# Substitutions in a minibinder against UreE

Our target was the urease accessory protein UreE from Myroides.

Target sequence: MIITKALRNDITALDNSEVDVLSIEWFQTQKRIQRLRTASGREVAIKFMDKGQELRHGDVLVDDETGMVVVRVLPCDSIVVQFDDLLNLGLVAYEVGNKHLALFVKENKLLMPFERPIYLWLQQQGYAPSVQSEVLLHKLNANVDPSHNKRFSFQMSKTIMSIK

Starting minibinder: MTFREVLRLLWREYMPPEEEYDEENDEYNYYALLVELQKRLRQSSSRRERRELREHIFRLEDLWFEFKSQ

Predicted structure:
Amino acid sequence: MIITKALRNDITALDNSEVDVLSIEWFQTQKRIQRLRTASGREVAIKFMDKGQELRHGDVLVDDETGMVVVRVLPCDSIVVQFDDLLNLGLVAYEVGNKHLALFVKENKLLMPFERPIYLWLQQQGYAPSVQSEVLLHKLNANVDPSHNKRFSFQMSKTIMSIK
Amino acid sequence: MTFREVLRLLWREYMPPEEEYDEENDEYNYYALLVELQKRLRQSSSRRERRELREHIFRLEDLWFEFKSQ
């Protein structure tokens, strides 16, 4: 079947054991043309043509006599950096963003897919990263200018750097 | 070899034929391949195959970090 848009978003539909789940990885959410398969084996062709159109956790793709198909974003091992104030979160997000890495926000936390070199780099910077299983939903999709302003390269606070 | 050259070689060797390499999306290609390699590693009982898969994963992660840090 061909899907050109979600019908609605309803995260609570995933609590219903009778729905057919389309499980995707976080990096598939923005892929506008792709072929996927549901838990029951149904083939789904995604054909999103509008800019910024993406799959979201809890998206209902099908709701008719053939059943309901709902999108689930899979959890993955994730690097977590937690903050107690917004300025420090913003400073770290800016420095990580300069590396053009996949970066997500959840409450007072920055999240990244777990990768050994990224984790080690964050440790060396003194950001005190941890690893947890997370559903990565709110990706920072900033329009990154390649000439990124280098004058924003600045030291982390002494407190954060000493946490190691 | 460059990051993209390694990525294409490993893609041809490991990815299912129905998965299409996206010439315009390095992030998708990298993460799709990484997940496939990790899946194969979890499923393998061969010491040789497991070592080879780990070496590919580590090399790919290092190349990605270098590629993104430029």

Every structure here, and every verdict on binding, came from computation rather than measurement.

## Glu27Lys

The Glu27Lys mutant was predicted to engage the target far less strongly than the baseline, our starting design. In the binder's second helix, Glu27 had rested against the target's Trp26 and formed a salt bridge with its Lys139. Lysine gave up both and put a positive charge beside Lys139, probably turning attraction into repulsion.

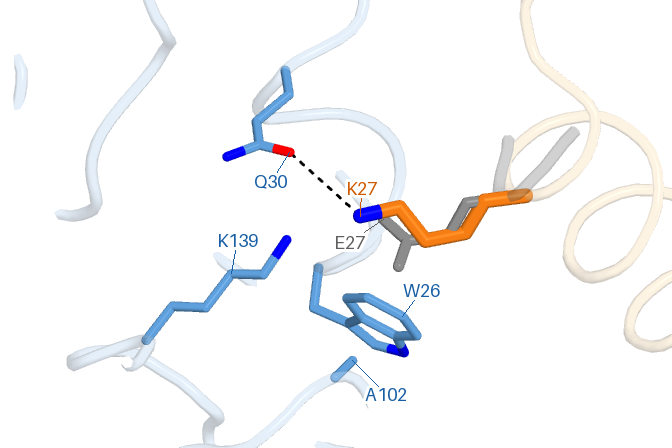
Glu27Lys near Trp26 and Lys139, with the old side chain gray, the new one orange and target residues blue. Each close-up shows one of several predicted models, with close polar atoms joined by dashes; a bond that most other predictions lack is treated as absent in the text.

## Glu27Arg

Glu27Arg also yielded a much looser binder in the prediction. Arginine found a hydrogen bond to the backbone of the target's His100, but it too replaced the salt bridge with a like charge near Lys139. As with lysine, the binder's Tyr30 let go of the target's Glu115. Positive charge looked like the shared problem.

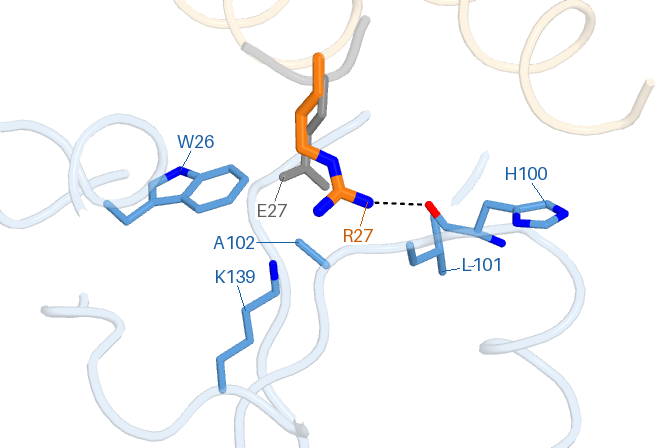
Glu27Arg with the target's Trp26, His100 and Lys139.

## Phe58Tyr

Phe58Tyr was expected to leave affinity intact. In the third helix, Phe58 had only grazed the target's Arg116. Tyrosine leaned on it more fully, but this contact apparently added little, and we stayed with the baseline.

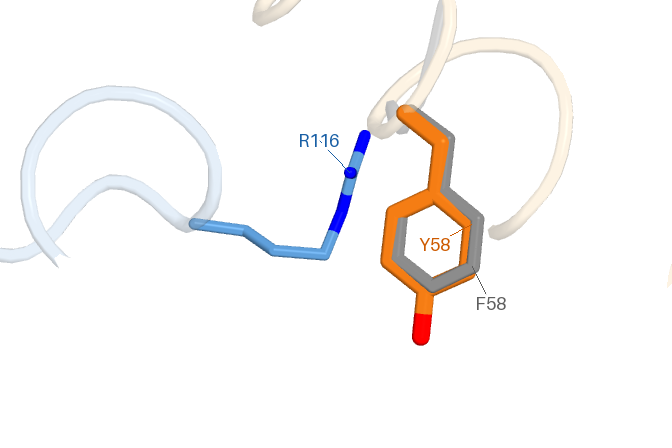
Phe58Tyr beside the target's Arg116.

## Tyr31Ser

The Tyr31Ser mutant engaged the target far more weakly in the model. From the second helix, Tyr31 had touched the target's Trp26, Phe27, Pro113 and Glu115, hydrogen-bonding to the last. With serine, the binder could not be placed reliably, so we can only infer that so small a side chain left this largely hydrophobic patch unfilled.

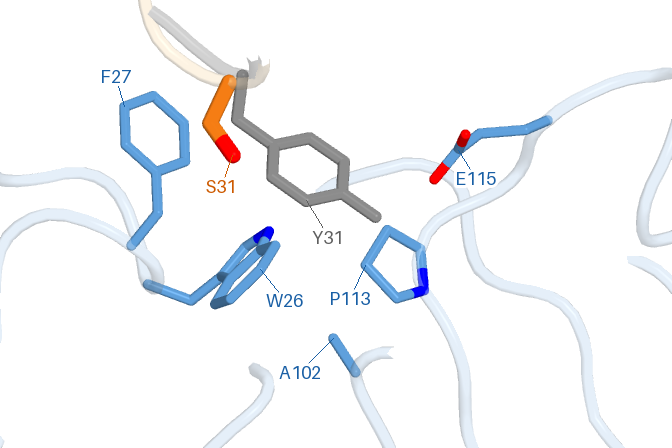
Tyr31Ser, laid onto the earlier design's pose, with the target's Trp26, Phe27, Pro113 and Glu115.

## Val35Tyr

Val35Tyr gave a binder predicted to be equivalent to the baseline. One turn beyond Tyr31, valine had contacted the target's Phe27. Tyrosine kept that, reached Glu25 and Cys76, and hydrogen-bonded to Trp26. There was room for a ring, though the contacts did not explain why it brought no gain.

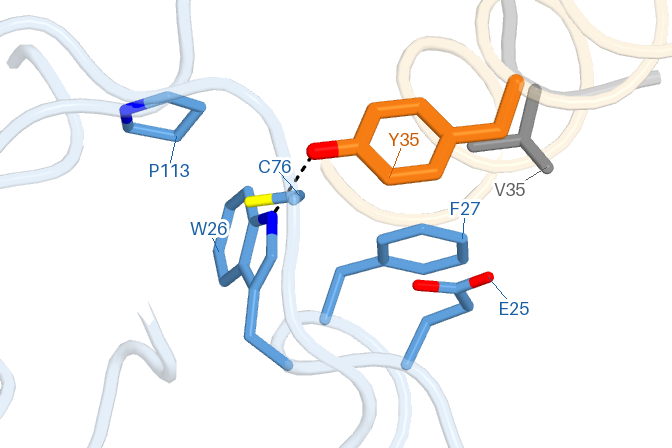
Val35Tyr among the target's Glu25, Trp26, Phe27 and Cys76.

## Gln38Arg and Glu61Gln

Together, Gln38Arg and Glu61Gln were expected to preserve affinity. In the second helix, Gln38 had no lasting contact, whereas the longer arginine hydrogen-bonded to the backbone of the target's Phe114. In the third, Gln61 stayed against the target's Glu115 and Pro117 but lost glutamate's salt bridge to Arg116. A gain and a loss may have cancelled, or both may have been minor.

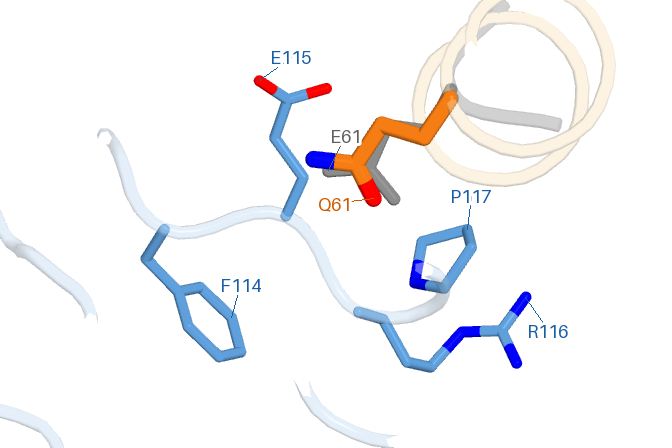
Glu61Gln with the target's Glu115, Arg116 and Pro117.

## Phe58Leu and Glu61Tyr

The mutant with Phe58Leu and Glu61Tyr was predicted to hold the target about as strongly as the baseline. Leu58 met the target's Pro117 instead of brushing Arg116, and Tyr61 traded the Arg116 salt bridge and the Glu115 contact for Leu101 and Ile118, keeping Pro117. The whole binder shifted, its Tyr31 leaving the target's Glu115 for Ala102. This seemed a different, more hydrophobic fit of similar worth.

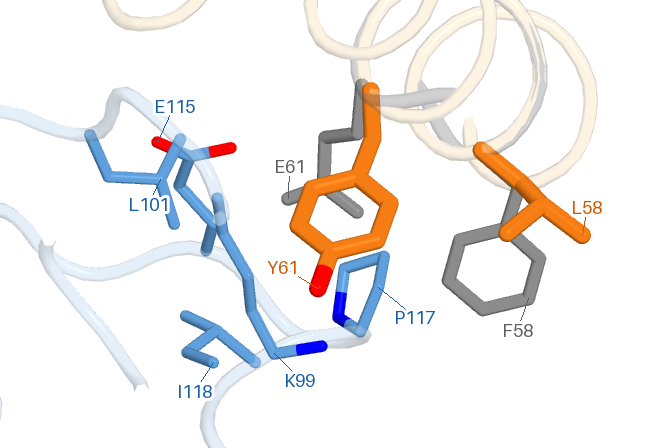
Phe58Leu and Glu61Tyr near the target's Leu101, Pro117 and Ile118, with the old binder laid onto the new pose.

## Glu27Asp and Phe58Gln

Glu27Asp with Phe58Gln yielded a binder on a par with the baseline in the calculation. Neither new side chain held on to the target, and the salt bridges from the binder's Glu61 and Asp62 to the target's Arg116 also disappeared. Notice that the shorter aspartate lost Trp26 and Lys139 with no net penalty. That suggested lysine and arginine had suffered more from their charge than from the missing bridge.

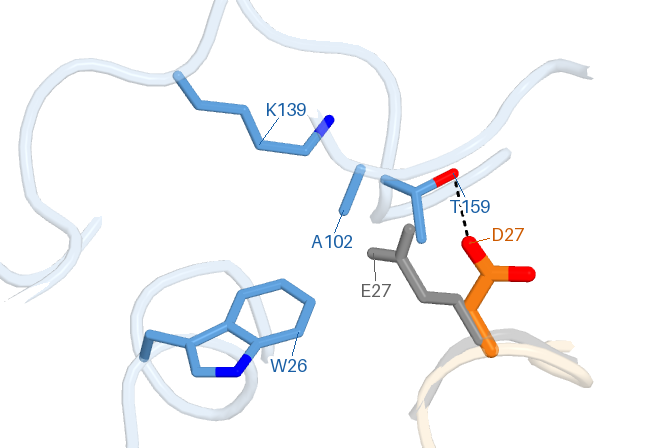
Glu27Asp near the target's Trp26 and Lys139.

## Asp62Leu

Asp62Leu was expected to leave affinity about where it was. This third-helix position exchanged a salt bridge with the target's Arg116 for nonpolar contact with Pro117. Either kind of interaction appeared to serve, and the baseline stood.

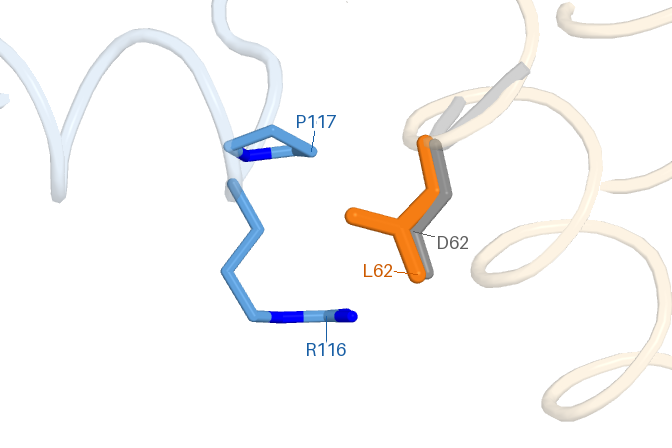
Asp62Leu beside the target's Arg116 and Pro117.

## Phe65Ala

The Phe65Ala mutant was modelled as engaging the target far less strongly. From the third helix, the phenyl ring had nestled among the target's Lys99, Pro117, Ile118 and Trp121. Alanine's methyl group kept hold of none of them, and the binder's Tyr30 lost the target's Glu115. The ring was most likely a hydrophobic anchor.

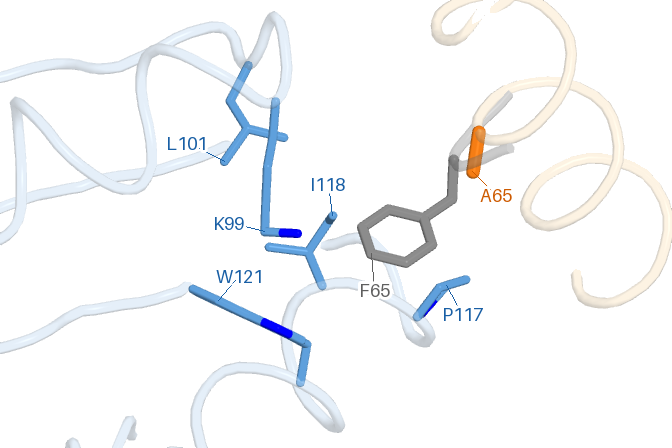
Phe65Ala with the target's Lys99, Pro117, Ile118 and Trp121.

## Lys68Trp

Lys68Trp produced a looser predicted binder. Near the end of the third helix, lysine had lain along the target's His100 and Leu101 and hydrogen-bonded to the His100 backbone. Tryptophan merely rested on His100, and the binder's Phe65 lost touch with the target's Lys99. A rigid ring seemed a poor substitute for a flexible chain with a donor at its tip.

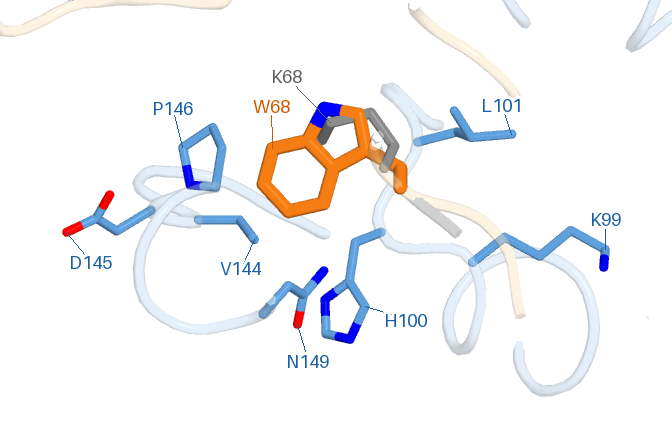
Lys68Trp near the target's Lys99, His100 and Leu101, with the old binder laid onto the new pose.

## Ser69Arg

Ser69Arg was expected to lower affinity. Next door to Lys68, serine had hydrogen-bonded to the target's Lys99. Arginine found no stable partner, and the binder's Phe65 slipped off the target's Trp121. A long, positive side chain plausibly suited that lysine less than a small hydroxyl did.

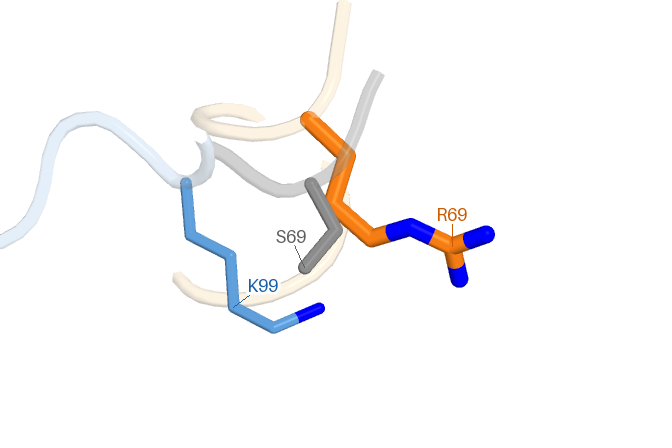
Ser69Arg beside the target's Lys99.

## Phe58Glu and Trp64Phe

The mutant combining Phe58Glu and Trp64Phe matched the baseline in predicted binding. Both third-helix positions stayed marginal: residue 58 still skimmed the target's Arg116, while residue 64 went from brushing Leu101 and Glu115 to brushing only Glu115. The binder's Glu27 lost its bridge to the target's Lys139, again without evident cost.

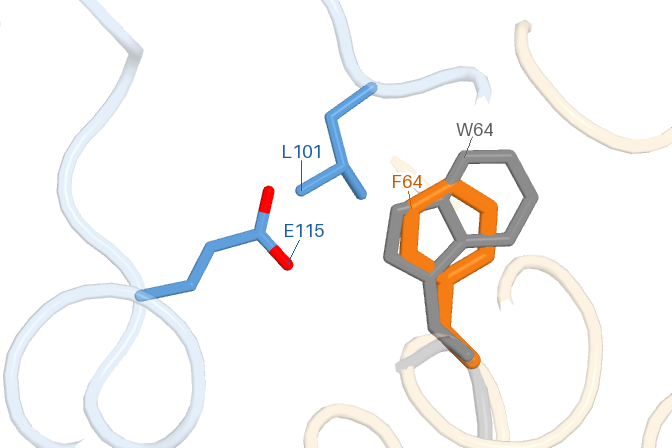
Trp64Phe near the target's Leu101 and Glu115.

## Tyr28Phe

Tyr28Phe yielded a binder computed to be as good as the baseline. With or without its hydroxyl, this second-helix ring lay against the target's Phe27 and Lys31, so the ring itself probably did the work. We still had the starting design as our baseline.

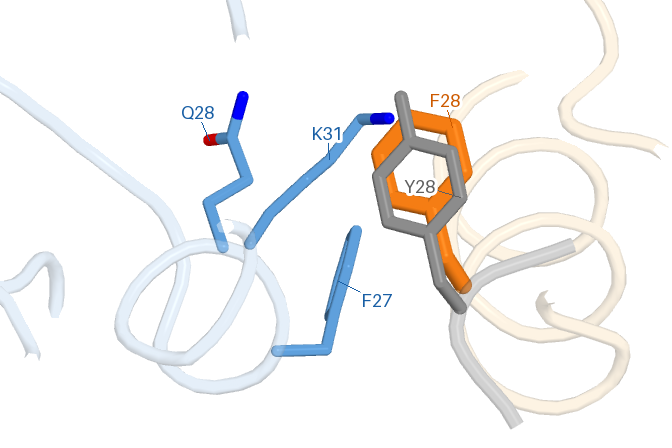
Tyr28Phe with the target's Phe27 and Lys31.

## Val35His and Gln38Arg

Val35His together with Gln38Arg was expected to raise affinity, and this mutant became the baseline. Histidine kept valine's contact with the target's Phe27 and added packing and a hydrogen bond with Glu25. Arginine, where glutamine had been idle, again bonded to the backbone of the target's Phe114.

The second helix thus gained donors suited to a carboxylate and a backbone carbonyl. Neither substitution was tried alone, and Arg38 had brought no net gain alongside Gln61, so the credit belonged to the pair.

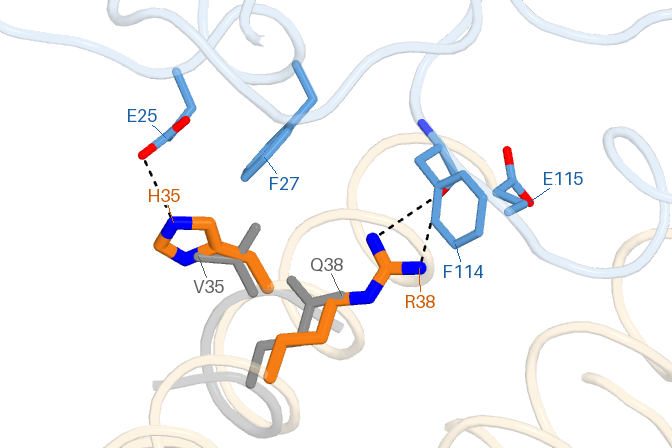
Val35His and Gln38Arg with the target's Glu25, Phe27 and Phe114.

## Tyr31Ala and Arg38Pro

The mutant carrying Tyr31Ala and Arg38Pro was predicted to bind far less strongly than the new baseline. Alanine still touched the target's Trp26 and Phe27 but lost Pro113 and Glu115. Proline gave up the bond to the target's Phe114, and, lacking a backbone NH, may also have disturbed the helix. We could not divide the blame, although the result echoed Tyr31Ser.

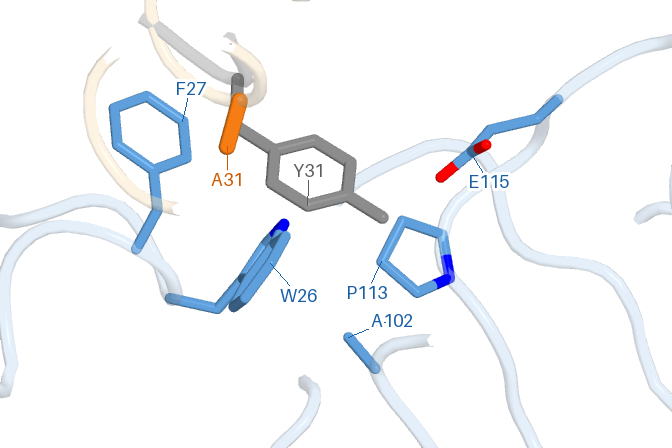
Tyr31Ala with the target's Trp26, Phe27, Pro113 and Glu115.

## Tyr30His

Tyr30His gave a tighter predicted binder and was carried forward as the baseline, on top of His35 and Arg38. Like tyrosine, this second-helix histidine rested against the target's Glu115 and hydrogen-bonded to it, so its own contacts did not explain the gain.

Other changes were mixed. The binder's Tyr28 gained a hydrogen bond to the target's Lys31 as the binder's Asp22 lost its salt bridge there. The binder's Leu34 reached the target's Glu115, but so did the like charge of its Glu61. The smaller ring may have let the helix settle differently.

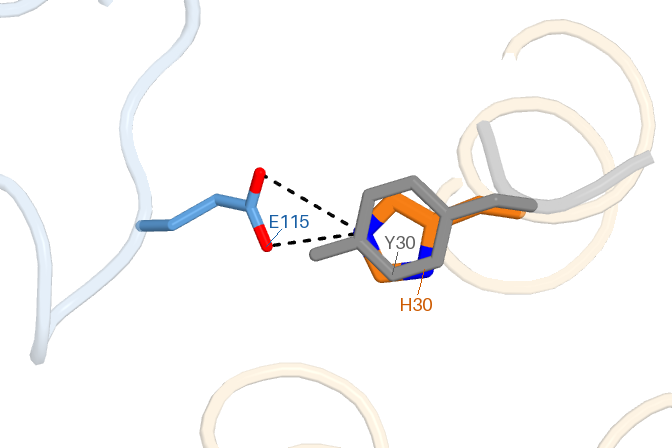
Tyr30His beside the target's Glu115.

## Asp62Trp and Lys68Asp

Asp62Trp with Lys68Asp was expected to lower affinity relative to that baseline. Trp62 swapped the salt bridge to the target's Arg116 for contact with Pro117. The short Asp68 hardly reached the target's His100, losing both the backbone bond and Leu101. The binder's Glu61 and Ser69 also lost their polar links to the target. Since Leu62 had made a similar swap harmlessly, suspicion fell on position 68, though this mutant did not isolate it.

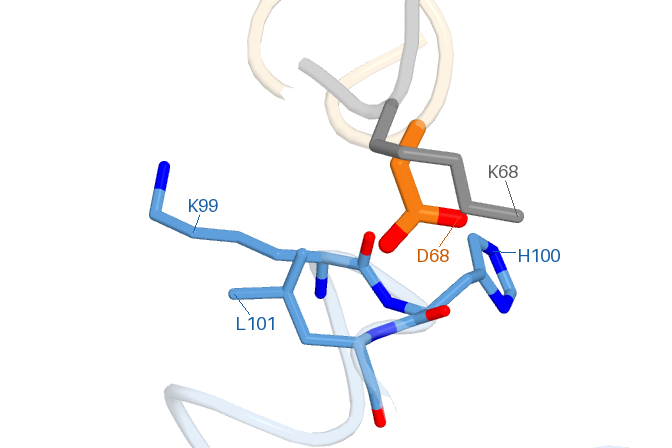
Lys68Asp near the target's Lys99, His100 and Leu101.

## Tyr31Met

The Tyr31Met mutant was predicted to engage the target about as strongly as the baseline, and was not kept. Methionine retained the target's Trp26 and Phe27 while losing Pro113 and Glu115, hydrogen bond included. Alanine had touched those same residues, but was much smaller and came with a proline. With serine in mind too, we inferred that hydrophobic bulk mattered more here than the hydroxyl.

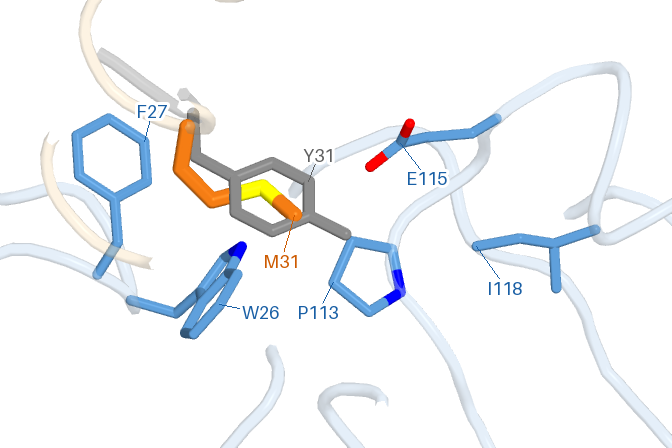
Tyr31Met with the target's Trp26, Phe27, Pro113 and Glu115.

## The final design

The best design carried Tyr30His, Val35His and Gln38Arg. Its interface was modelled with confidence, and its predicted binding was far stronger than at the start.

Final sequence: MTFREVLRLLWREYMPPEEEYDEENDEYNHYALLHELRKRLRQSSSRRERRELREHIFRLEDLWFEFKSQ

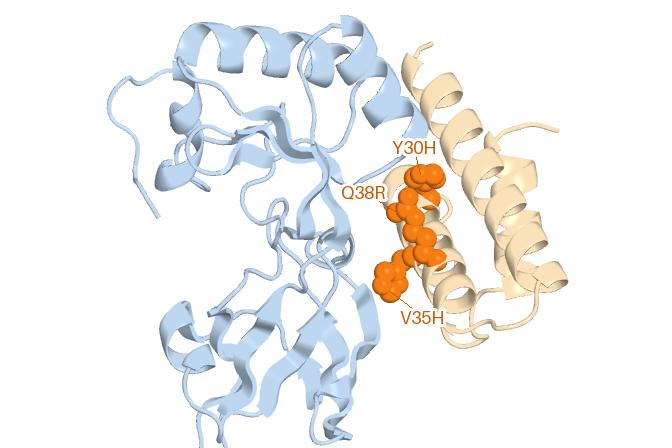
The final complex, with the target pale blue, the binder pale orange and side chains that differ from the start as orange spheres.

## What this target wanted

The predictions favored two hydrophobic anchors on the binder: a tyrosine or methionine at 31, against the target's Trp26 and Phe27, and phenylalanine at 65, among its Lys99, Pro117, Ile118 and Trp121.

Around them, the predictions favored polar side chains matched to their partners. Histidine at 30 faced the target's Glu115, and the pair of histidine at 35 and arginine at 38 reached its Glu25 and the Phe114 backbone. Lysine at 68 served the target's His100 and Leu101, and serine at 69 its Lys99. Binder positions 58, 61, 62 and 64 were more forgiving, the salt bridges to the target's Arg116 appeared dispensable, and either tyrosine or phenylalanine served at 28.

Above all, the predictions argued against shrinking either anchor or putting a positive charge at 27, near the target's Lys139, where an acidic residue was tolerated. They also disfavored tryptophan at 68 and arginine at 69, and cast doubt on proline at 38 and aspartate at 68, each seen only alongside another substitution.